Mutating a minibinder against a Ferrovibrio response regulator

The starting design was a 64-residue minibinder that laid two helices across a response regulator from Ferrovibrio, possibly just one domain of that protein.

Target: MPHTHMMMLAAQQPPKAAVVLVVEDDDLVRLMTVDYLESCGYLVLEADNAAKARAWFERQAIDLMFTDVQMPGDMDGIALAEWARANHPTVPVIVTSGVASELARYAAGLMMAKPYDLDAVHARIQAALGKRILPSG

Starting binder: MREERERLLEEIKREAREAYREWRRARAKSDGNPEDDPSVRRAALRFYPAWALYYEMKQELKAA

The binder's Tyr20, Phe47 and Trp51 gathered around the target's Met32 and Leu118. At the edges, binder Arg24 paired with target Asp35, and binder Lys58 with target Asp26. All structures and binding effects here were computed, not measured, and may be mistaken. Each mutant was made from, and compared with, the best design so far, called the template.

Valine in place of binder Tyr48 gave a predicted loss. The tyrosine had hydrogen-bonded to the target's Asp117 and the backbone of Leu118. Valine's side chain cannot do that, and the binder settled differently, with Val48 against target Ala107 and Met111.

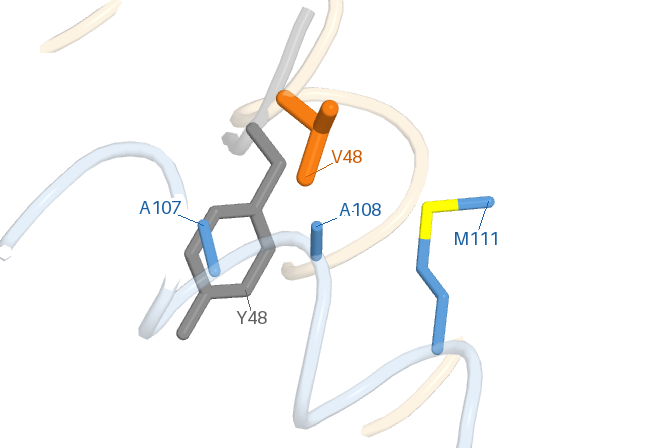
Valine in place of Tyr48 near target Ala107 and Met111, with the old binder overlaid on the new pose (old side chain gray, new orange, target blue). Throughout, dashed lines are the polar contacts of just the one model drawn; the text goes by what most predictions agree on, which may be fewer bonds.

Histidine in place of binder Tyr20, with glutamate in place of Pro38, brought a large predicted loss. Tyr20 had hydrogen-bonded to target Met32, Asp35 and Tyr36, while Pro38 had no lasting contact. The mutant could not be placed reliably, and neither mutation could be singled out.

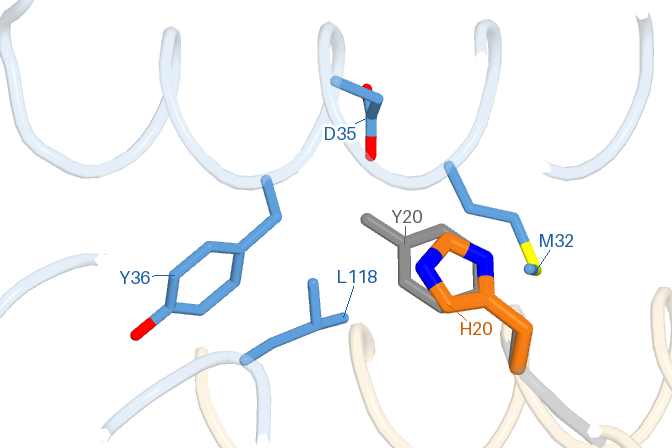
Histidine in place of Tyr20, overlaid on the earlier pose by target Met32, Asp35 and Tyr36.

Leucine in place of binder Arg17, phenylalanine in place of Trp51 and glutamine in place of Tyr55 produced a predicted gain. Leu17 still rested on target Leu28, and Phe51 added Val29 to the tryptophan's hydrophobic partners. Gln55 left target Gly98 and Lys114 to lie against Pro115 and hydrogen-bond to the Tyr116 backbone. The smaller side chains may have fitted more snugly, though the credit could not be divided. This became the template.

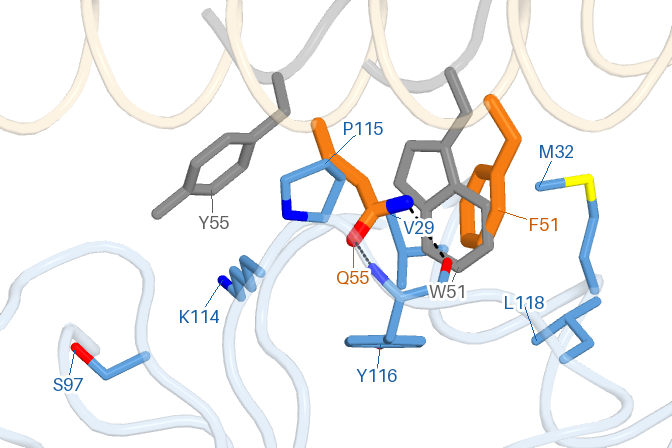
Phenylalanine in place of Trp51 and glutamine in place of Tyr55, with target Val29, Met32, Pro115 and Tyr116.

With valine in place of binder Lys13, the predicted loss was large. Lysine's long chain had lain against target Leu28, which valine hardly reached. The binder shifted and its Tyr20 lost hydrogen bonds to target Asp35 and Tyr36, suggesting that reach mattered here.

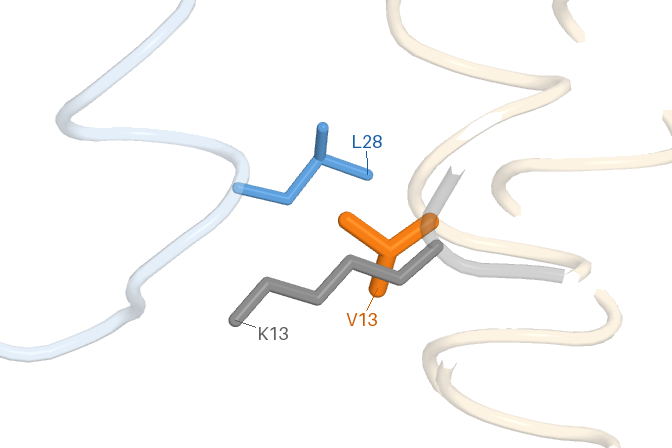
Valine in place of Lys13 by target Leu28, with the old binder overlaid on the new pose.

Histidine in place of binder Arg24 led to a large predicted loss. The arginine had formed a salt bridge with target Asp35 and leaned on Tyr36. Histidine, shorter and mostly uncharged, only grazed Asp35, which probably explained the cost.

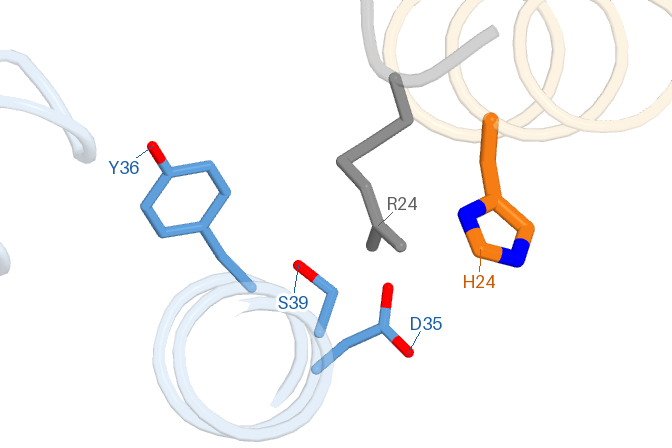
Histidine in place of Arg24, with target Asp35 and Tyr36.

Histidine in place of binder Lys13, arginine in place of Leu17 and tryptophan in place of Tyr20 amounted to a predicted loss. His13 kept contact with target Leu28, but Arg17 scarcely did. Trp20 still hydrogen-bonded to target Asp35 while giving up the tyrosine's backbone bonds and its contact with Leu118. Any of the mutations could have contributed.

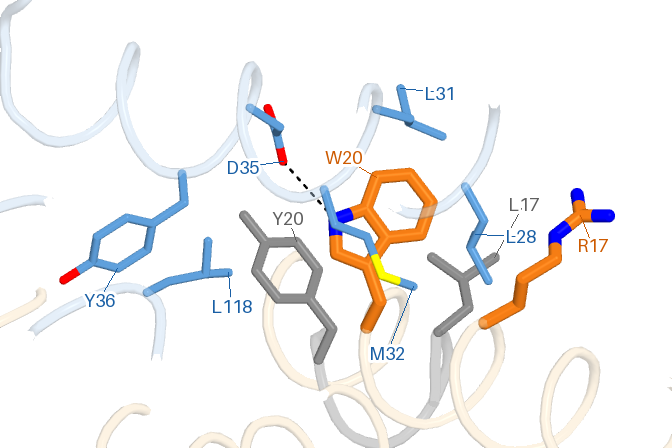
Tryptophan in place of Tyr20 and arginine in place of Leu17, with target Leu28, Met32 and Asp35.

Glutamate in place of binder Gln59 yielded a predicted gain. Where glutamine had only brushed the target, glutamate settled against its Gly98 and formed a salt bridge with its Lys114. That pairing apparently outweighed the like charge of nearby target Asp68, and the mutant became the template.

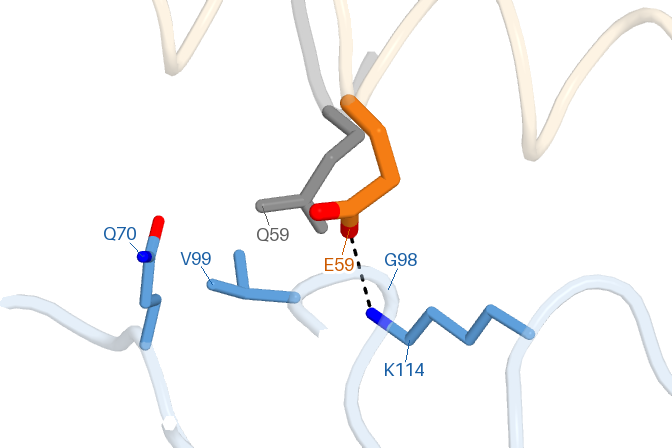
Glutamate in place of Gln59, with target Gly98 and Lys114.

Arginine in place of binder Trp23, asparagine in place of Tyr54 and asparagine in place of Lys62 caused a large predicted loss. No dependable pose emerged. In the template, Trp23 had covered target Tyr36, Tyr54 had hydrogen-bonded to Asp26 while covering Leu28 and Val29, and Lys62 had paired with Asp68. Removing both rings and a salt bridge was probably too much.

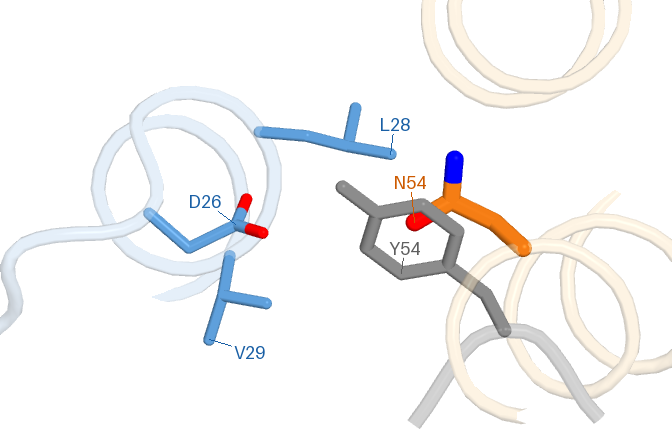
Asparagine in place of Tyr54, with target Asp26, Leu28 and Val29.

Valine in place of binder Tyr20 and leucine in place of Trp23 resulted in a large predicted loss. Val20 touched target Leu31 and Met32 but made none of the tyrosine's hydrogen bonds, and Leu23 did not cover target Tyr36. The binder moved, perhaps because small aliphatic groups could not fill in for the rings.

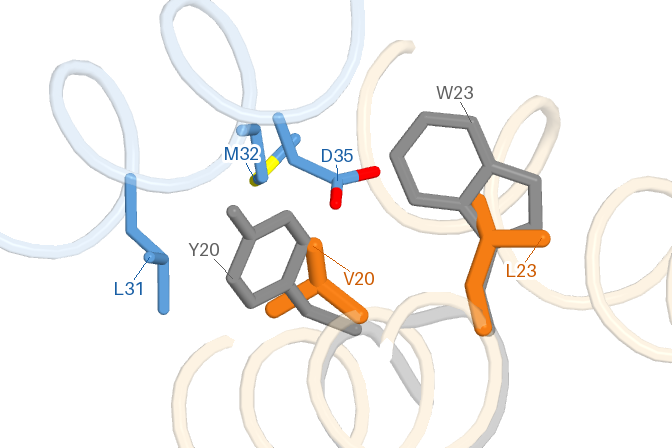
Valine in place of Tyr20 and leucine in place of Trp23 by target Leu31, Met32 and Asp35, with the old binder overlaid on the new pose.

For glutamate in place of binder Lys13, glycine in place of Arg24 and asparagine in place of Arg27, a large loss was predicted. Glu13 stayed on target Leu28 without the lysine's salt bridge to Asp27, and Gly24 gave up the bridge to Asp35. Arg27 had contributed little contact. The pose shifted, plausibly because positive charge had been stripped from opposite an acidic surface.

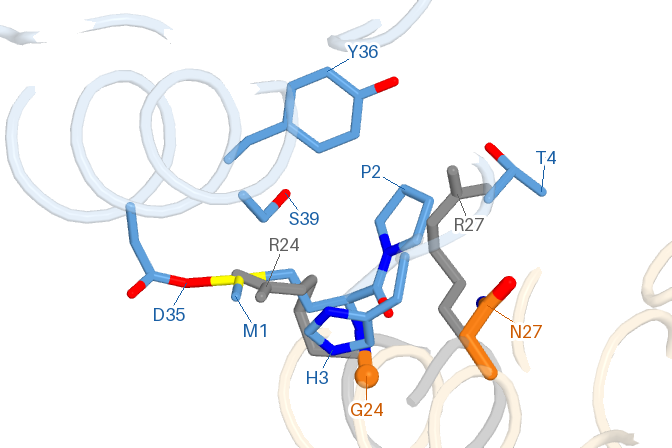
Glycine in place of Arg24 and asparagine in place of Arg27, with target Asp35, Tyr36 and Ser39.

Histidine in place of binder Gln55 came with a large predicted loss. The ring lay against target Lys114, abandoning Pro115 and the hydrogen bond to the Tyr116 backbone, and binder Phe51 came off target Leu118. Glutamine's flexible amide seemed better suited to that exposed backbone.

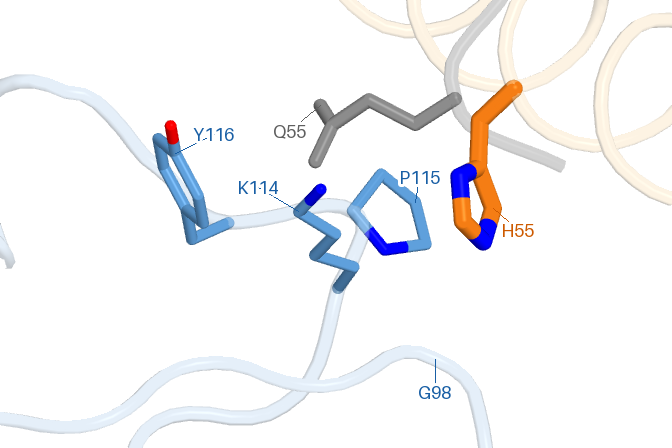
Histidine in place of Gln55, with target Lys114, Pro115 and Tyr116.

Phenylalanine in place of binder Gln55 and leucine in place of Glu59 made for a large predicted loss. Phe55 touched target Lys114 and Pro115 but could not hydrogen-bond to Tyr116, and Leu59 could not pair with Lys114. Hydrophobic contact seemed a poor substitute for these polar links.

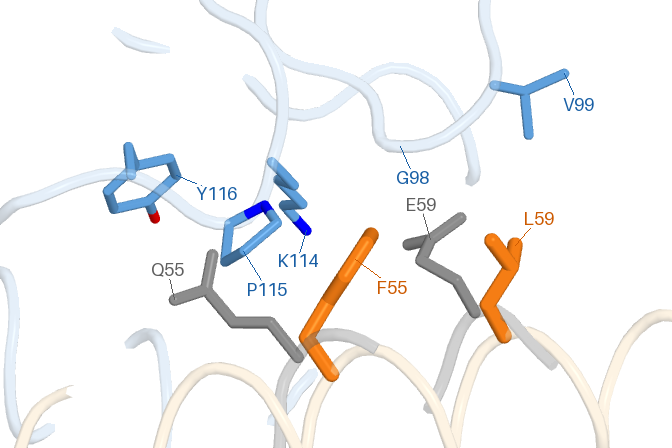
Phenylalanine in place of Gln55 and leucine in place of Glu59, with target Lys114, Pro115 and Tyr116.

Tryptophan in place of binder Tyr48 and tyrosine in place of Lys62 incurred a large predicted loss. Trp48 stayed against target Asp117 but lacked the template's hydrogen bond to Asp119, and Tyr62 made no lasting contact where lysine had paired with target Asp68. Either missing link to an aspartate could have mattered.

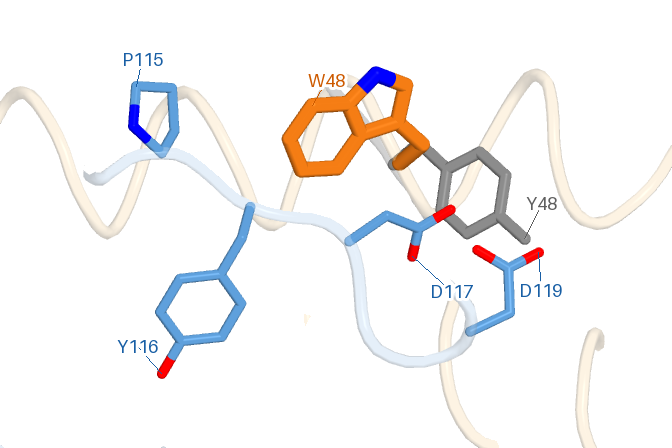
Tryptophan in place of Tyr48, with target Asp117 and Asp119.

A large predicted loss followed phenylalanine in place of binder Arg24 and glutamate in place of Arg27. The mutant had no trustworthy pose. Phenylalanine could not replace the salt bridge to target Asp35, and glutamate may have added repulsion where Arg27 had only skimmed target Tyr36.

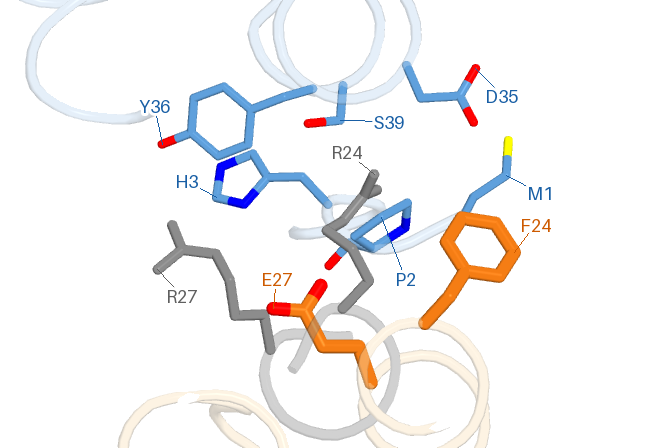
Phenylalanine in place of Arg24 and glutamate in place of Arg27, with target Asp35 and Tyr36.

Histidine in place of binder Tyr20, this time with lysine in place of Tyr48, delivered a predicted gain. His20 lost the tyrosine's backbone bonds but kept a hydrogen bond to target Asp35 and lay on Leu31 and Met32. Lys48 rested on target Tyr36 and replaced a hydrogen bond to Asp119 with a salt bridge. His20 was thus acceptable in this setting, although neither mutation was tested alone. This became the template.

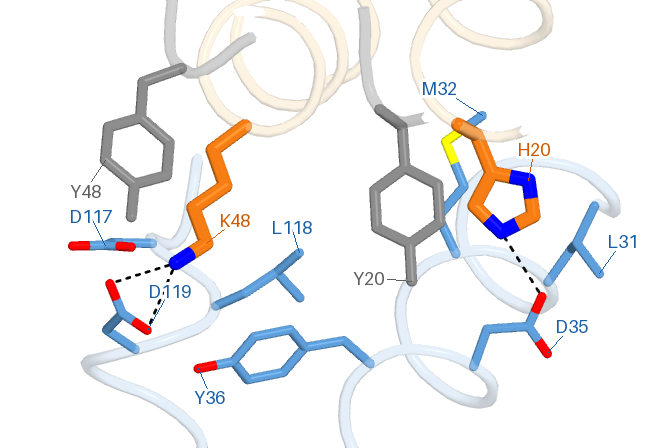
Histidine in place of Tyr20 and lysine in place of Tyr48, with target Met32, Asp35, Tyr36 and Asp119.

Leucine in place of binder Ala16 registered a predicted loss. It added target Leu28 to the alanine's contact with Met32, but binder Leu17 came off Met32. The extra bulk may simply have displaced its neighbor.

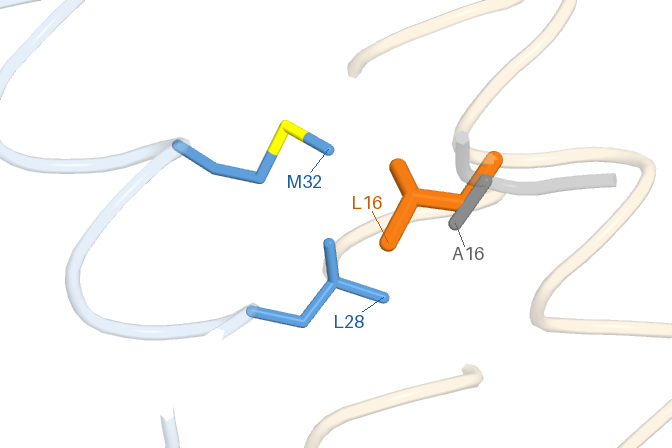
Leucine in place of Ala16, with target Leu28 and Met32.

Proline in place of binder Arg14, lysine in place of Ala44 and alanine in place of Leu45 left predicted binding about level. Positions 14 and 45 stayed off the target. Lys44 engaged target Tyr36 and Asp119 while binder Lys48 left Tyr36, so the lysines perhaps duplicated one role. The template was kept.

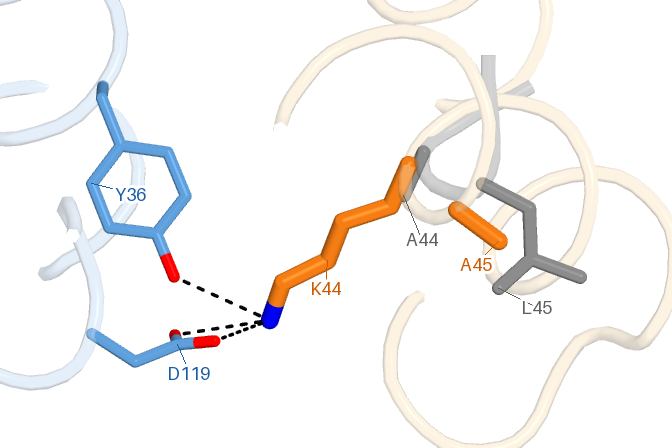
Lysine in place of Ala44 and alanine in place of Leu45, with target Tyr36 and Asp119.

Glutamate in place of binder Gln55 and isoleucine in place of Lys62 gave a predicted loss. Glu55 paired with target Lys114, but gave up the Tyr116 backbone bond and approached the like charge of target Glu24. Ile62 dropped the salt bridge to target Asp68. The new pairing apparently did not compensate.

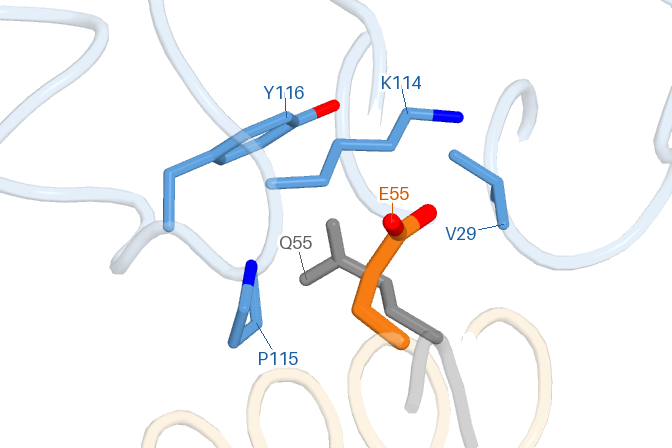
Glutamate in place of Gln55, with target Val29, Lys114 and Tyr116.

Threonine in place of binder Trp23 carried a large predicted loss. The indole had spread across target Asp35, Tyr36 and Ser39, whereas threonine made no lasting contact, and binder Lys48 also slipped off Tyr36. The broad ring probably held this edge together.

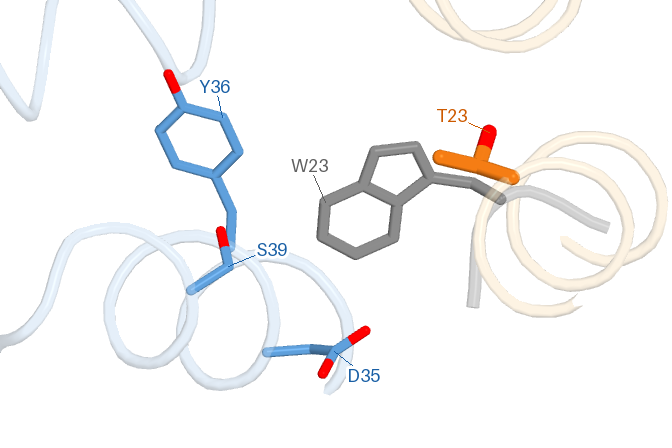
Threonine in place of Trp23, with target Asp35, Tyr36 and Ser39.

The best design overall carried Leu17, His20, Lys48, Phe51, Gln55 and Glu59. It showed a large predicted gain over the start, with a confidently modelled interface.

Final binder: MREERERLLEEIKREALEAHREWRRARAKSDGNPEDDPSVRRAALRFKPAFALYQEMKEELKAA

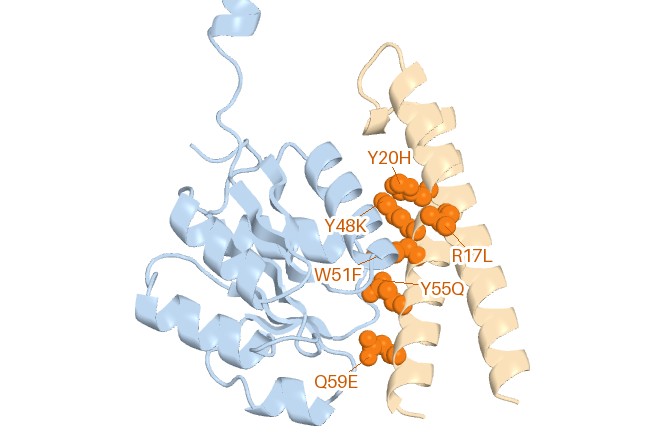
The final complex, target pale blue and binder pale orange, with side chains that differ from the start as orange spheres.

The predictions favored a hydrophobic center, with binder Leu17, Phe47, Phe51 and Tyr54 covering target Leu28, Val29, Met32 and Leu118, beside a small Ala16 and a long Lys13. They favored Trp23 over target Tyr36, a hydrogen-bonding ring at binder position 20 facing Asp35, and Gln55 against the target's Tyr116 backbone. Around the rim, the preferred charges were complementary: binder Arg24, Lys48, Lys58 and Lys62 opposite target Asp35, Asp119, Asp26 and Asp68, and binder Glu59 opposite target Lys114. The evidence was clearest for positions 13, 16, 23, 24, 48, 55 and 59, each mutated alone, while Phe47 and Lys58 went untested. The predictions argued against shortening binder residues 13, 23 or 24, enlarging 16, putting a ring at 55, or trading the rim's polar links for hydrophobic side chains.